Engineer: The starting design is a nanobody against a TubC N-terminal docking domain-containing protein from unclassified Autographiviridae.

Target: MITQKDLFARVQALGLTIRKTEGGDYRIAYPFPPGGPLPMRHALKIKERIEAMAAYTDDRDDAYGTAIHMSKPAAVAAAHKALLAAG

Starting nanobody: QVQLQESGGGLVQAGGSLRLSCAASGSISGITQYGWYRQAPGKEREFVAAISRRGSTSYADSVKGRFTISRDNAKNTVYLQMNSLKPEDTAVYYCAVRLRNLPFLSYWGQGTQVTVSS

Computed backbone of the complex, before any changes:
């Protein structure tokens, strides 16, 4: 059974963010795009699009399996397009 | 397979309230997350609110403090309580779910129209 420490390491190695919510879910999301400071309106739109693609689950195996799907090249390309369109 | 049925939309004056419902049926045991999204004419569909199986909630900044997402596990139904409605909340509201091991919301309802008059 995967530990929380191992889960976090594996998801982060896939290039995604992960955190545990106060309610006991794991939240897996695309990272904020790289770059310098942005105007607040741009940053808020990007944050909303990241949240629209975020996954929540209380099951560690689901969290890891979902992260694998989110890390596939086609999924990453679609996410980048969606995030850059916001900016 | 999951079926989603939205209800509760309509016409309301600014400052008013509406409660949307979304009933889920079919193969619902794999659902890990429920969400509400909206789309105004000529605009992209945007995130409104989401609730996980354990009750963790998230909201778009534009609706925080005014909208509340909740669910009734016994009825397999998710709700969106919309208070202090504004004309910019006018949109078709869609219920959607995420299934286990999928990166995006997998199933969507047909939508319900919310119109807020000034």
């Amino acid at each position: 059974m995967i530990t929380q420490k191992d889960l976090f390491a594996r998801v982060q190695a896939l290039g995604l963010t992960i955190r545990k919510t106060e309610g006991g879910d794991y939240r897996i999301a695309y990272p904020f795009p790289p770059g310098g400071p942005l105007p607040m309106r741009h940053a808020l739109k990007i944050k909303e699009r990241i949240e629209a693609m975020a996954a929540y689950t209380d099951d560690r195996d689901d969290a890891y399996g979902t992260a694998i799907h989110m890390s596939k090249p086609a999924a990453v390309a679609a996410a980048h397009k969606a995030l850059l369109a916001a900016g | 397979q999951v079926q989603l049925q939205e209800s509760g939309g309509g016409l309301v004056q600014a400052g008013g309230s509406l409660r949307l419902s979304c009933a889920a049926s079919g193969s619902i045991s794999g659902i890990t997350q429920y969400g509400w999204y909206r789309q105004a004419p000529g605009k992209e569909r945007e995130f409104v609110a989401a609730i996980s199986r354990r009750g963790s909630t998230s909201y778009a900044d534009s609706v925080k403090g005014r909208f509340t997402i909740s669910r009734d596990n016994a009825k397999n139904t998710v709700y969106l309580q919309m208070n202090s409605l504004k004309p910019e909340d006018t949109a078709v509201y869609y219920c959607a779910v995420r299934l286990r091991n999928l990166p995006f919301l997998s199933y969507w309802g047909q939508g319900t129209q919310v119109t807020v008059s000034s």

How does it sit?

Analyst: Its CDR2 lies against the target's Thr21, Asp25 and Asp58, while CDR3 follows the helix from target Asp62 to Met70. Binder Arg54, Arg98 and Arg100 form salt bridges with target Asp58, Asp62 and Asp59 respectively. Binder Gln33 rests on target Tyr56, and the framework meets the helix around target Glu51. Numbering is sequential along each chain, not an antibody scheme. All structures and all verdicts on binding are computed, not measured.

Engineer: What does Gln33→Leu/Asn101→Tyr do to the nanobody's binding?

Analyst: Predicted binding is about unchanged. Leu33 still packs against target Tyr56 but cannot make glutamine's hydrogen bonds to the target backbone. Tyr101 gains a hydrogen bond to target Asp59, while its backbone loses one to Thr66. Gains and losses may cancel, and the starting design remains the incumbent, the best so far.

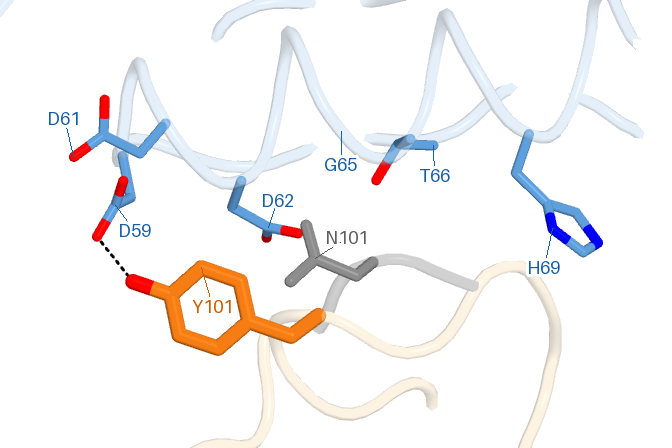
Asn101→Tyr near target Asp59, Asp62 and Thr66, with the old side chain gray, the new one orange and target residues blue. These views use one predicted model apiece and draw its polar contacts as dashes; the text counts only contacts that most of the models share.

Engineer: Does it bind better with Ser58→Asn/Pro103→Ala?

Analyst: Yes, far better in the prediction. Ser58 hydrogen-bonds to target Glu51, whereas the longer Asn58 bonds to Thr21 and Asp25 and packs against both and Tyr56. Ala103 keeps proline's contacts with target His69 and Met70 and adds a backbone hydrogen bond to His69. Binder Thr32 also engages target Asp62. Either substitution could be responsible, and both enter the new incumbent.

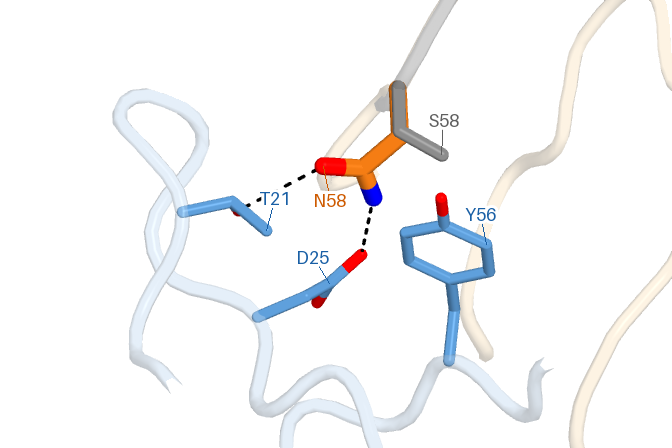
Ser58→Asn with target Thr21, Asp25 and Tyr56, the old binder superimposed on the new pose.

Engineer: How would you characterise the impact of Thr32→Asn/Ala50→Arg on the bound state?

Analyst: The modelled complex is strongly destabilised. Asn32 hydrogen-bonds to target Thr57 and Asp62 but lacks threonine's packing. In CDR2, Arg50 adds a salt bridge to target Glu51, yet binder Gln33 and Phe47 lose their packing against target Tyr56. The large arginine may crowd that area, though the blame cannot be divided. The incumbent stays.

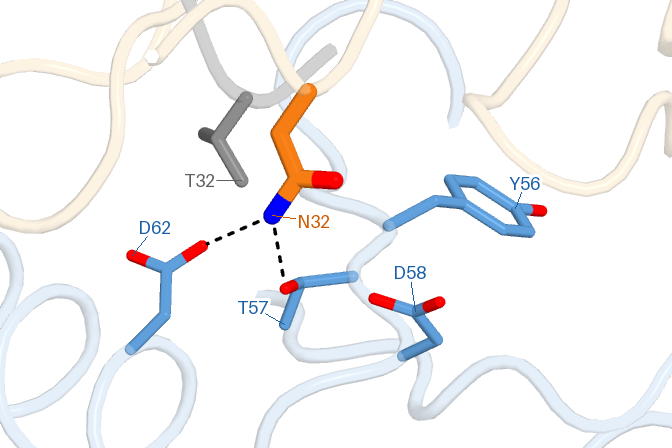
Thr32→Asn beside target Thr57 and Asp62.

Engineer: How does Thr32→Asp alone change affinity?

Analyst: It probably lowers it greatly, and the prediction finds no reliable bound arrangement. The incumbent's Thr32, in CDR1, hydrogen-bonds to target Asp62, so a carboxylate here would plausibly be repelled. The variant is dropped.

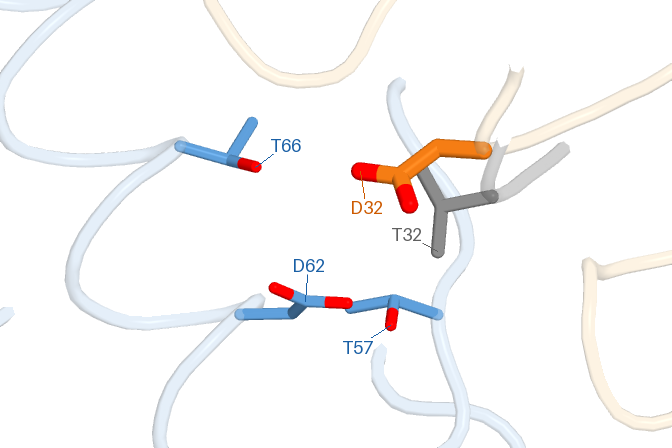
Thr32→Asp with target Thr57, Asp62 and Thr66.

Engineer: Gain, loss or no change from Thr32→Ser/Arg98→Lys?

Analyst: A predicted loss. Ser32 keeps the hydrogen bond to target Asp62, without the packing. Lys98 preserves the salt bridge to target Asp62 and the bond to Thr66, but loses arginine's bond to the Tyr56 backbone. Arginine's branched tip can serve more partners at once, which may matter here. Neither substitution is kept.

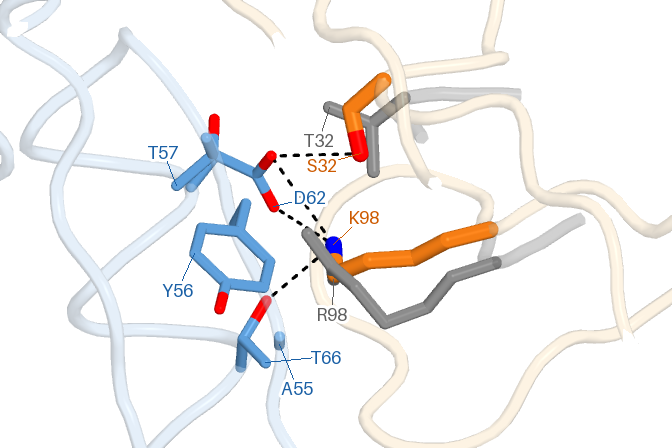
Arg98→Lys and Thr32→Ser among target Tyr56, Asp62 and Thr66.

Engineer: What does Arg100→Tyr/Asn101→Trp do to binding?

Analyst: It is predicted to impair it severely. Tyr100 still lies against target Asp62 but forfeits the salt bridge to Asp59. Trp101 adds hydrogen bonds to target Asp61 and His69, while binder Leu102 and Ala103 each lose an interaction with His69. Aromatic bulk seems a poor exchange for positive charge on this acidic surface. The incumbent stands.

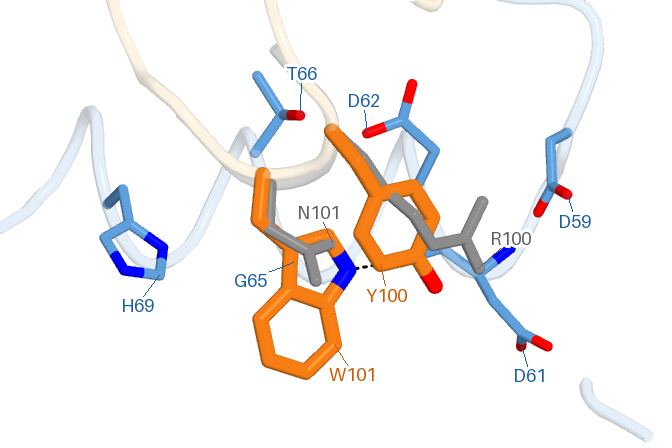
Arg100→Tyr and Asn101→Trp near target Asp59, Asp61, Asp62 and His69.

Engineer: Is binding better with Arg53→Glu/Asn58→Met?

Analyst: No, it is predicted to be worse, so both are discarded. Arg53 only grazes target Asp58, and Glu53 has no lasting contact, though it brings negative charge toward an acidic patch. Met58 packs against target Thr21 and Tyr56 but cannot replace asparagine's hydrogen bonds to Thr21 and Asp25. Either change could be costly.

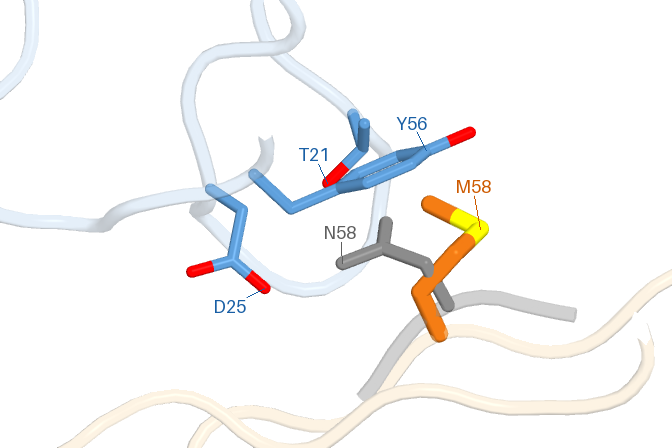
Asn58→Met facing target Thr21, Asp25 and Tyr56.

Engineer: What is the impact of Tyr34→Thr on the bound state?

Analyst: It is stabilised in the model, and this variant becomes the incumbent. Neither side chain at this CDR1 position touches the target consistently, so direct contacts don't explain the result. Binder Gln33 gains packing against target Ala55, and binder Arg54 a hydrogen bond to the target's Asp58 backbone. Perhaps the smaller residue lets the loops settle differently.

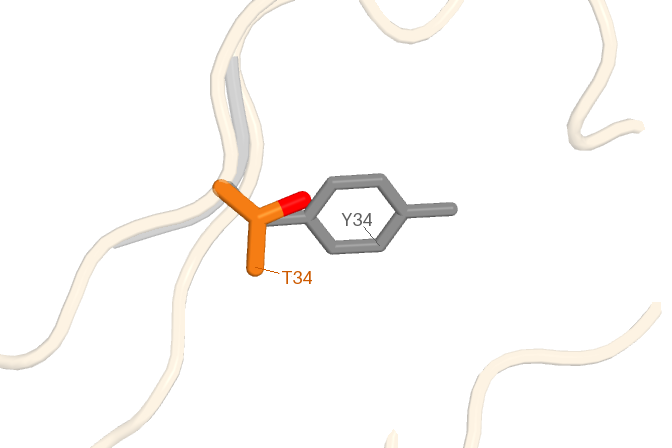
Tyr34→Thr, with no target residue near enough to be drawn.

Engineer: How does affinity respond to Thr32→Arg/Ser56→Thr?

Analyst: It is expected to fall. Arg32 merely brushes target Asp62 and loses threonine's hydrogen bond, despite its complementary charge. In CDR2, Thr56 trades serine's bond to the target's Gly23 backbone for one to Asp25 and packs against Tyr56. Binder Glu44 also loses its salt bridge to target Arg49, suggesting effects across the interface. The incumbent is retained.

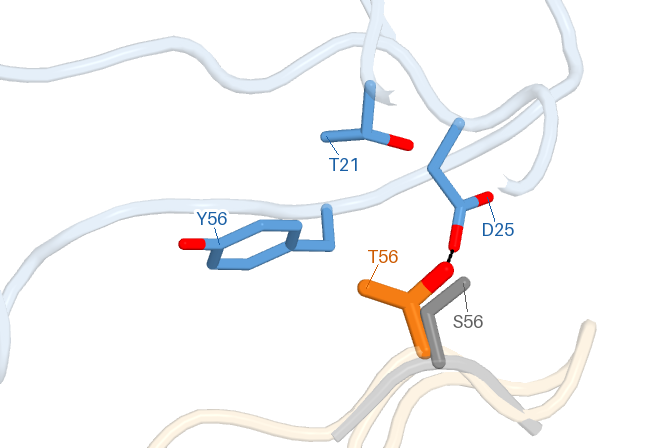
Ser56→Thr by target Thr21, Asp25 and Tyr56, the old binder superimposed on the new pose.

Engineer: Gain, loss or no change with Arg98→Thr/Arg100→Lys?

Analyst: A large predicted loss, with no trustworthy pose to inspect. In the incumbent, these arginines pair with target Asp62 and Asp59. Threonine has neither the charge nor the reach of Arg98, making it the likelier culprit, but Lys100 is not tested alone. Both arginines stay.

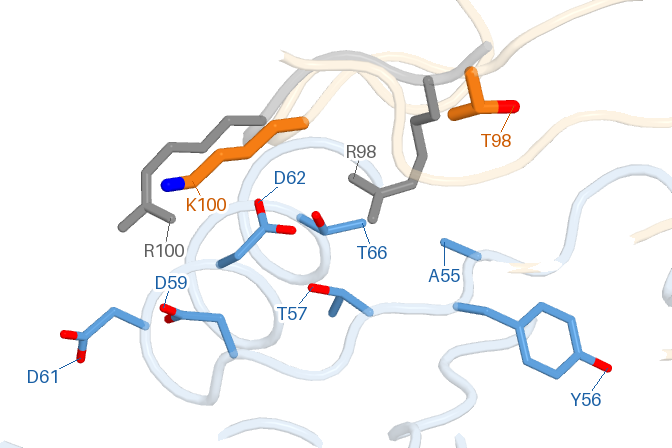
Arg98→Thr and Arg100→Lys with target Tyr56, Asp59, Asp62 and Thr66.

Engineer: What happens to binding with Leu102→Ser/Phe104→Leu?

Analyst: Computed binding is much weaker. Leu102 packs against target His69 and Phe104 against target Ala75. Ser102 only skims the target's Thr66, and Leu104 finds no stable partner. Shrinking both CDR3 side chains presumably leaves these helices poorly covered, and the variant is set aside.

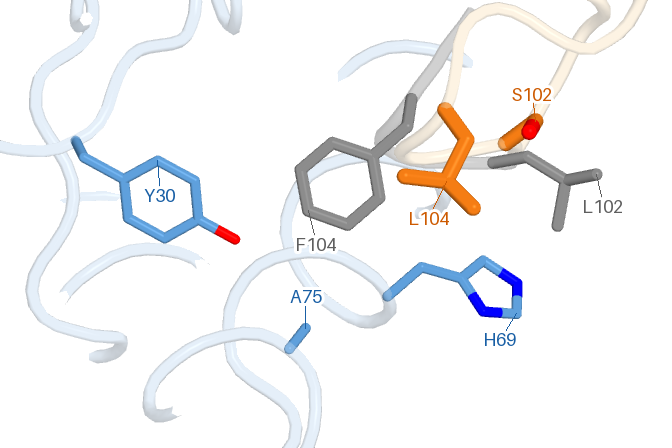
Leu102→Ser and Phe104→Leu near target Tyr30, His69 and Ala75.

Engineer: Does Ser56→Thr/Asn101→Ser make it bind better?

Analyst: No, far worse by prediction. Thr56 again switches from target Gly23 to Asp25. Ser101 keeps asparagine's contacts and adds hydrogen bonds to target Asp62 and Thr66, but binder Thr32 loses its hold on Asp62. The new bonds apparently do not compensate. Both variants carrying Thr56 fare badly, though neither isolates it. The incumbent holds.

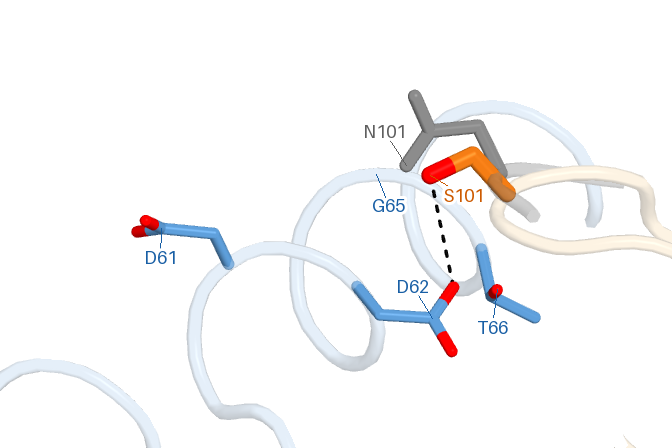
Asn101→Ser alongside target Asp62, Gly65 and Thr66.

Engineer: How does the bound state fare with Thr32→Leu/Phe104→Tyr?

Analyst: It is heavily destabilised in the model. Leu32 packs against target Asp62 but has no hydroxyl to bond with it. Tyr104 contacts target Met53 instead of Ala75, perhaps because its added hydroxyl suits the nonpolar site poorly. Binder CDR2 also loses contacts with target Tyr56 and Asp58. Neither substitution is carried forward.

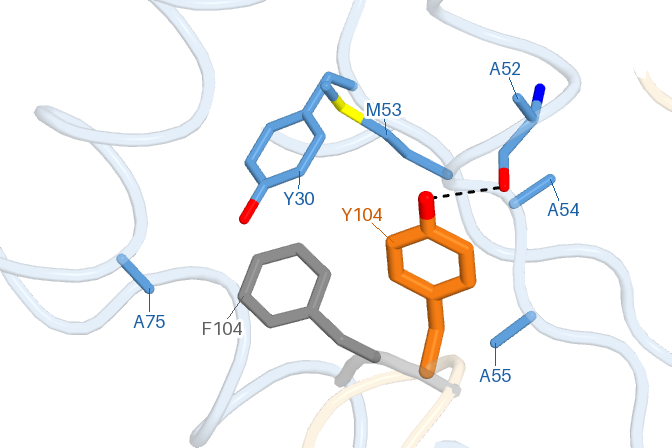
Phe104→Tyr among target Tyr30, Met53 and Ala75.

Engineer: How does Ser52→Thr/Ala103→Val change affinity?

Analyst: It probably lowers it sharply, and the pose shifts. Ser52, in CDR2, hydrogen-bonds to target Asp25 and Asp58, whereas Thr52 keeps only the Asp25 bond and packs against Asp25 and Tyr56. Val103 still touches target His69 but loses the backbone bond to it and the contact with Met70. Both add branching where space may be limited. The incumbent remains.

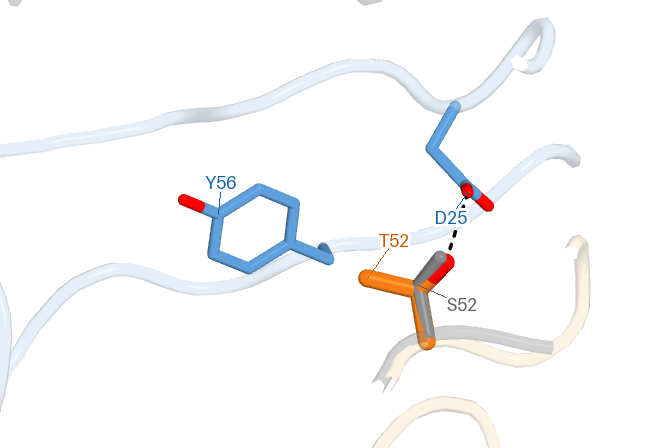
Ser52→Thr with target Asp25 and Tyr56, the old binder superimposed on the new pose.

Engineer: Gain, loss or no change from Ser52→Thr by itself?

Analyst: A large predicted loss, so serine stays. Thr52 again gives up target Asp58, and binder Thr32 again loses target Asp62. One extra methyl group seems enough to disturb the fit of both loops. This could account for the previous result, leaving Val103's own effect unknown.

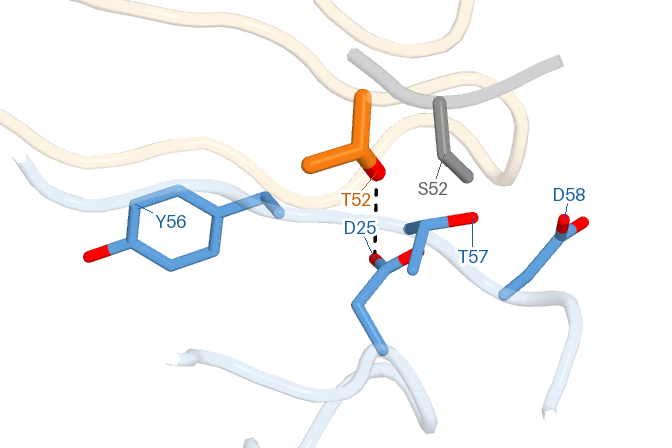
Ser52→Thr near target Asp25, Tyr56 and Asp58.

Engineer: What does Thr32→Ser/Leu102→Arg do to binding?

Analyst: It enhances predicted binding, and the variant becomes the incumbent. Ser32 retains the hydrogen bond to target Asp62, and Arg102 packs against target His69 as leucine does, with no new salt bridge. Binder Phe104 gains contacts with target Tyr30 and Ala79, and binder Tyr37 with target Ala52. The credit cannot be split, but Ser32's presence here points toward Lys98 as the problem in their earlier pairing.

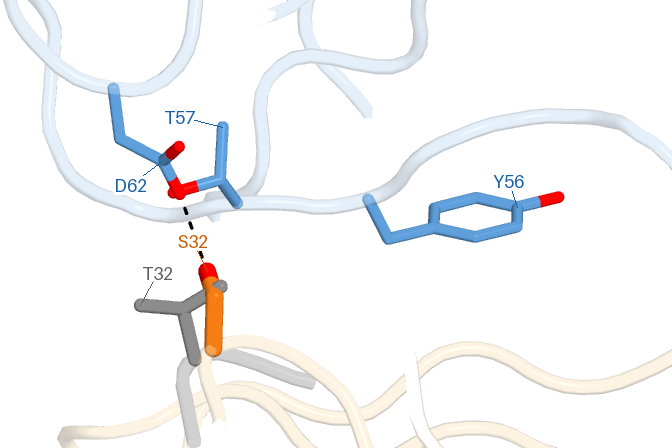
Thr32→Ser beside target Tyr56, Thr57 and Asp62.

Engineer: Which design is best overall?

Analyst: This incumbent, carrying Thr32→Ser/Tyr34→Thr/Ser58→Asn/Leu102→Arg/Pro103→Ala. It is predicted to bind far better than the starting design, with a confidently modelled interface.

Final nanobody: QVQLQESGGGLVQAGGSLRLSCAASGSISGISQTGWYRQAPGKEREFVAAISRRGSTNYADSVKGRFTISRDNAKNTVYLQMNSLKPEDTAVYYCAVRLRNRAFLSYWGQGTQVTVSS

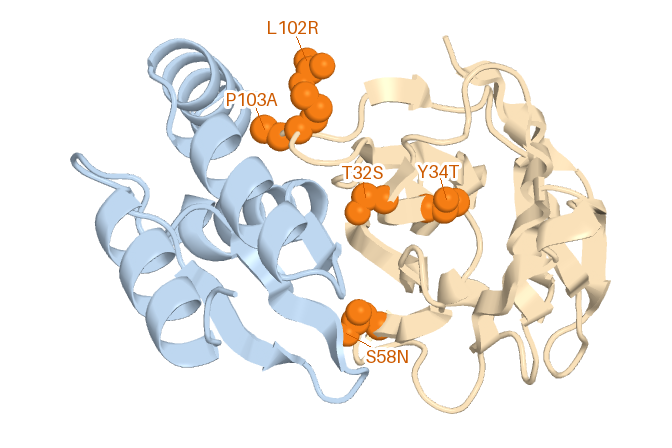
The whole final complex, with the target pale blue, the binder pale orange and side chains that differ from the start as orange spheres.

Engineer: What does this target want from a binder?

Analyst: The predictions favor positive charge and well-placed hydrogen bonds across its acidic face. That means arginines at binder positions 54, 98 and 100 for target Asp58, Asp62 and Asp59, and a small hydroxyl side chain at 32 for Asp62. In CDR2, they favor serine at 52 and 56, and asparagine at 58 to link target Thr21 and Asp25. Around target Tyr56, binder Gln33, Phe47 and Ala50 supply packing.

Against the target's later helices, the preferred CDR3 has a long side chain at 102, alanine at 103 and phenylalanine at 104. Away from direct contact, threonine at 34 is favored over tyrosine.

The clearest things to avoid are aspartate at 32 and threonine at 52. Bulk at 32 or 50, threonine at 56, and replacing Arg98, Arg100 or Phe104 also look unfavorable, though that evidence comes only from paired substitutions.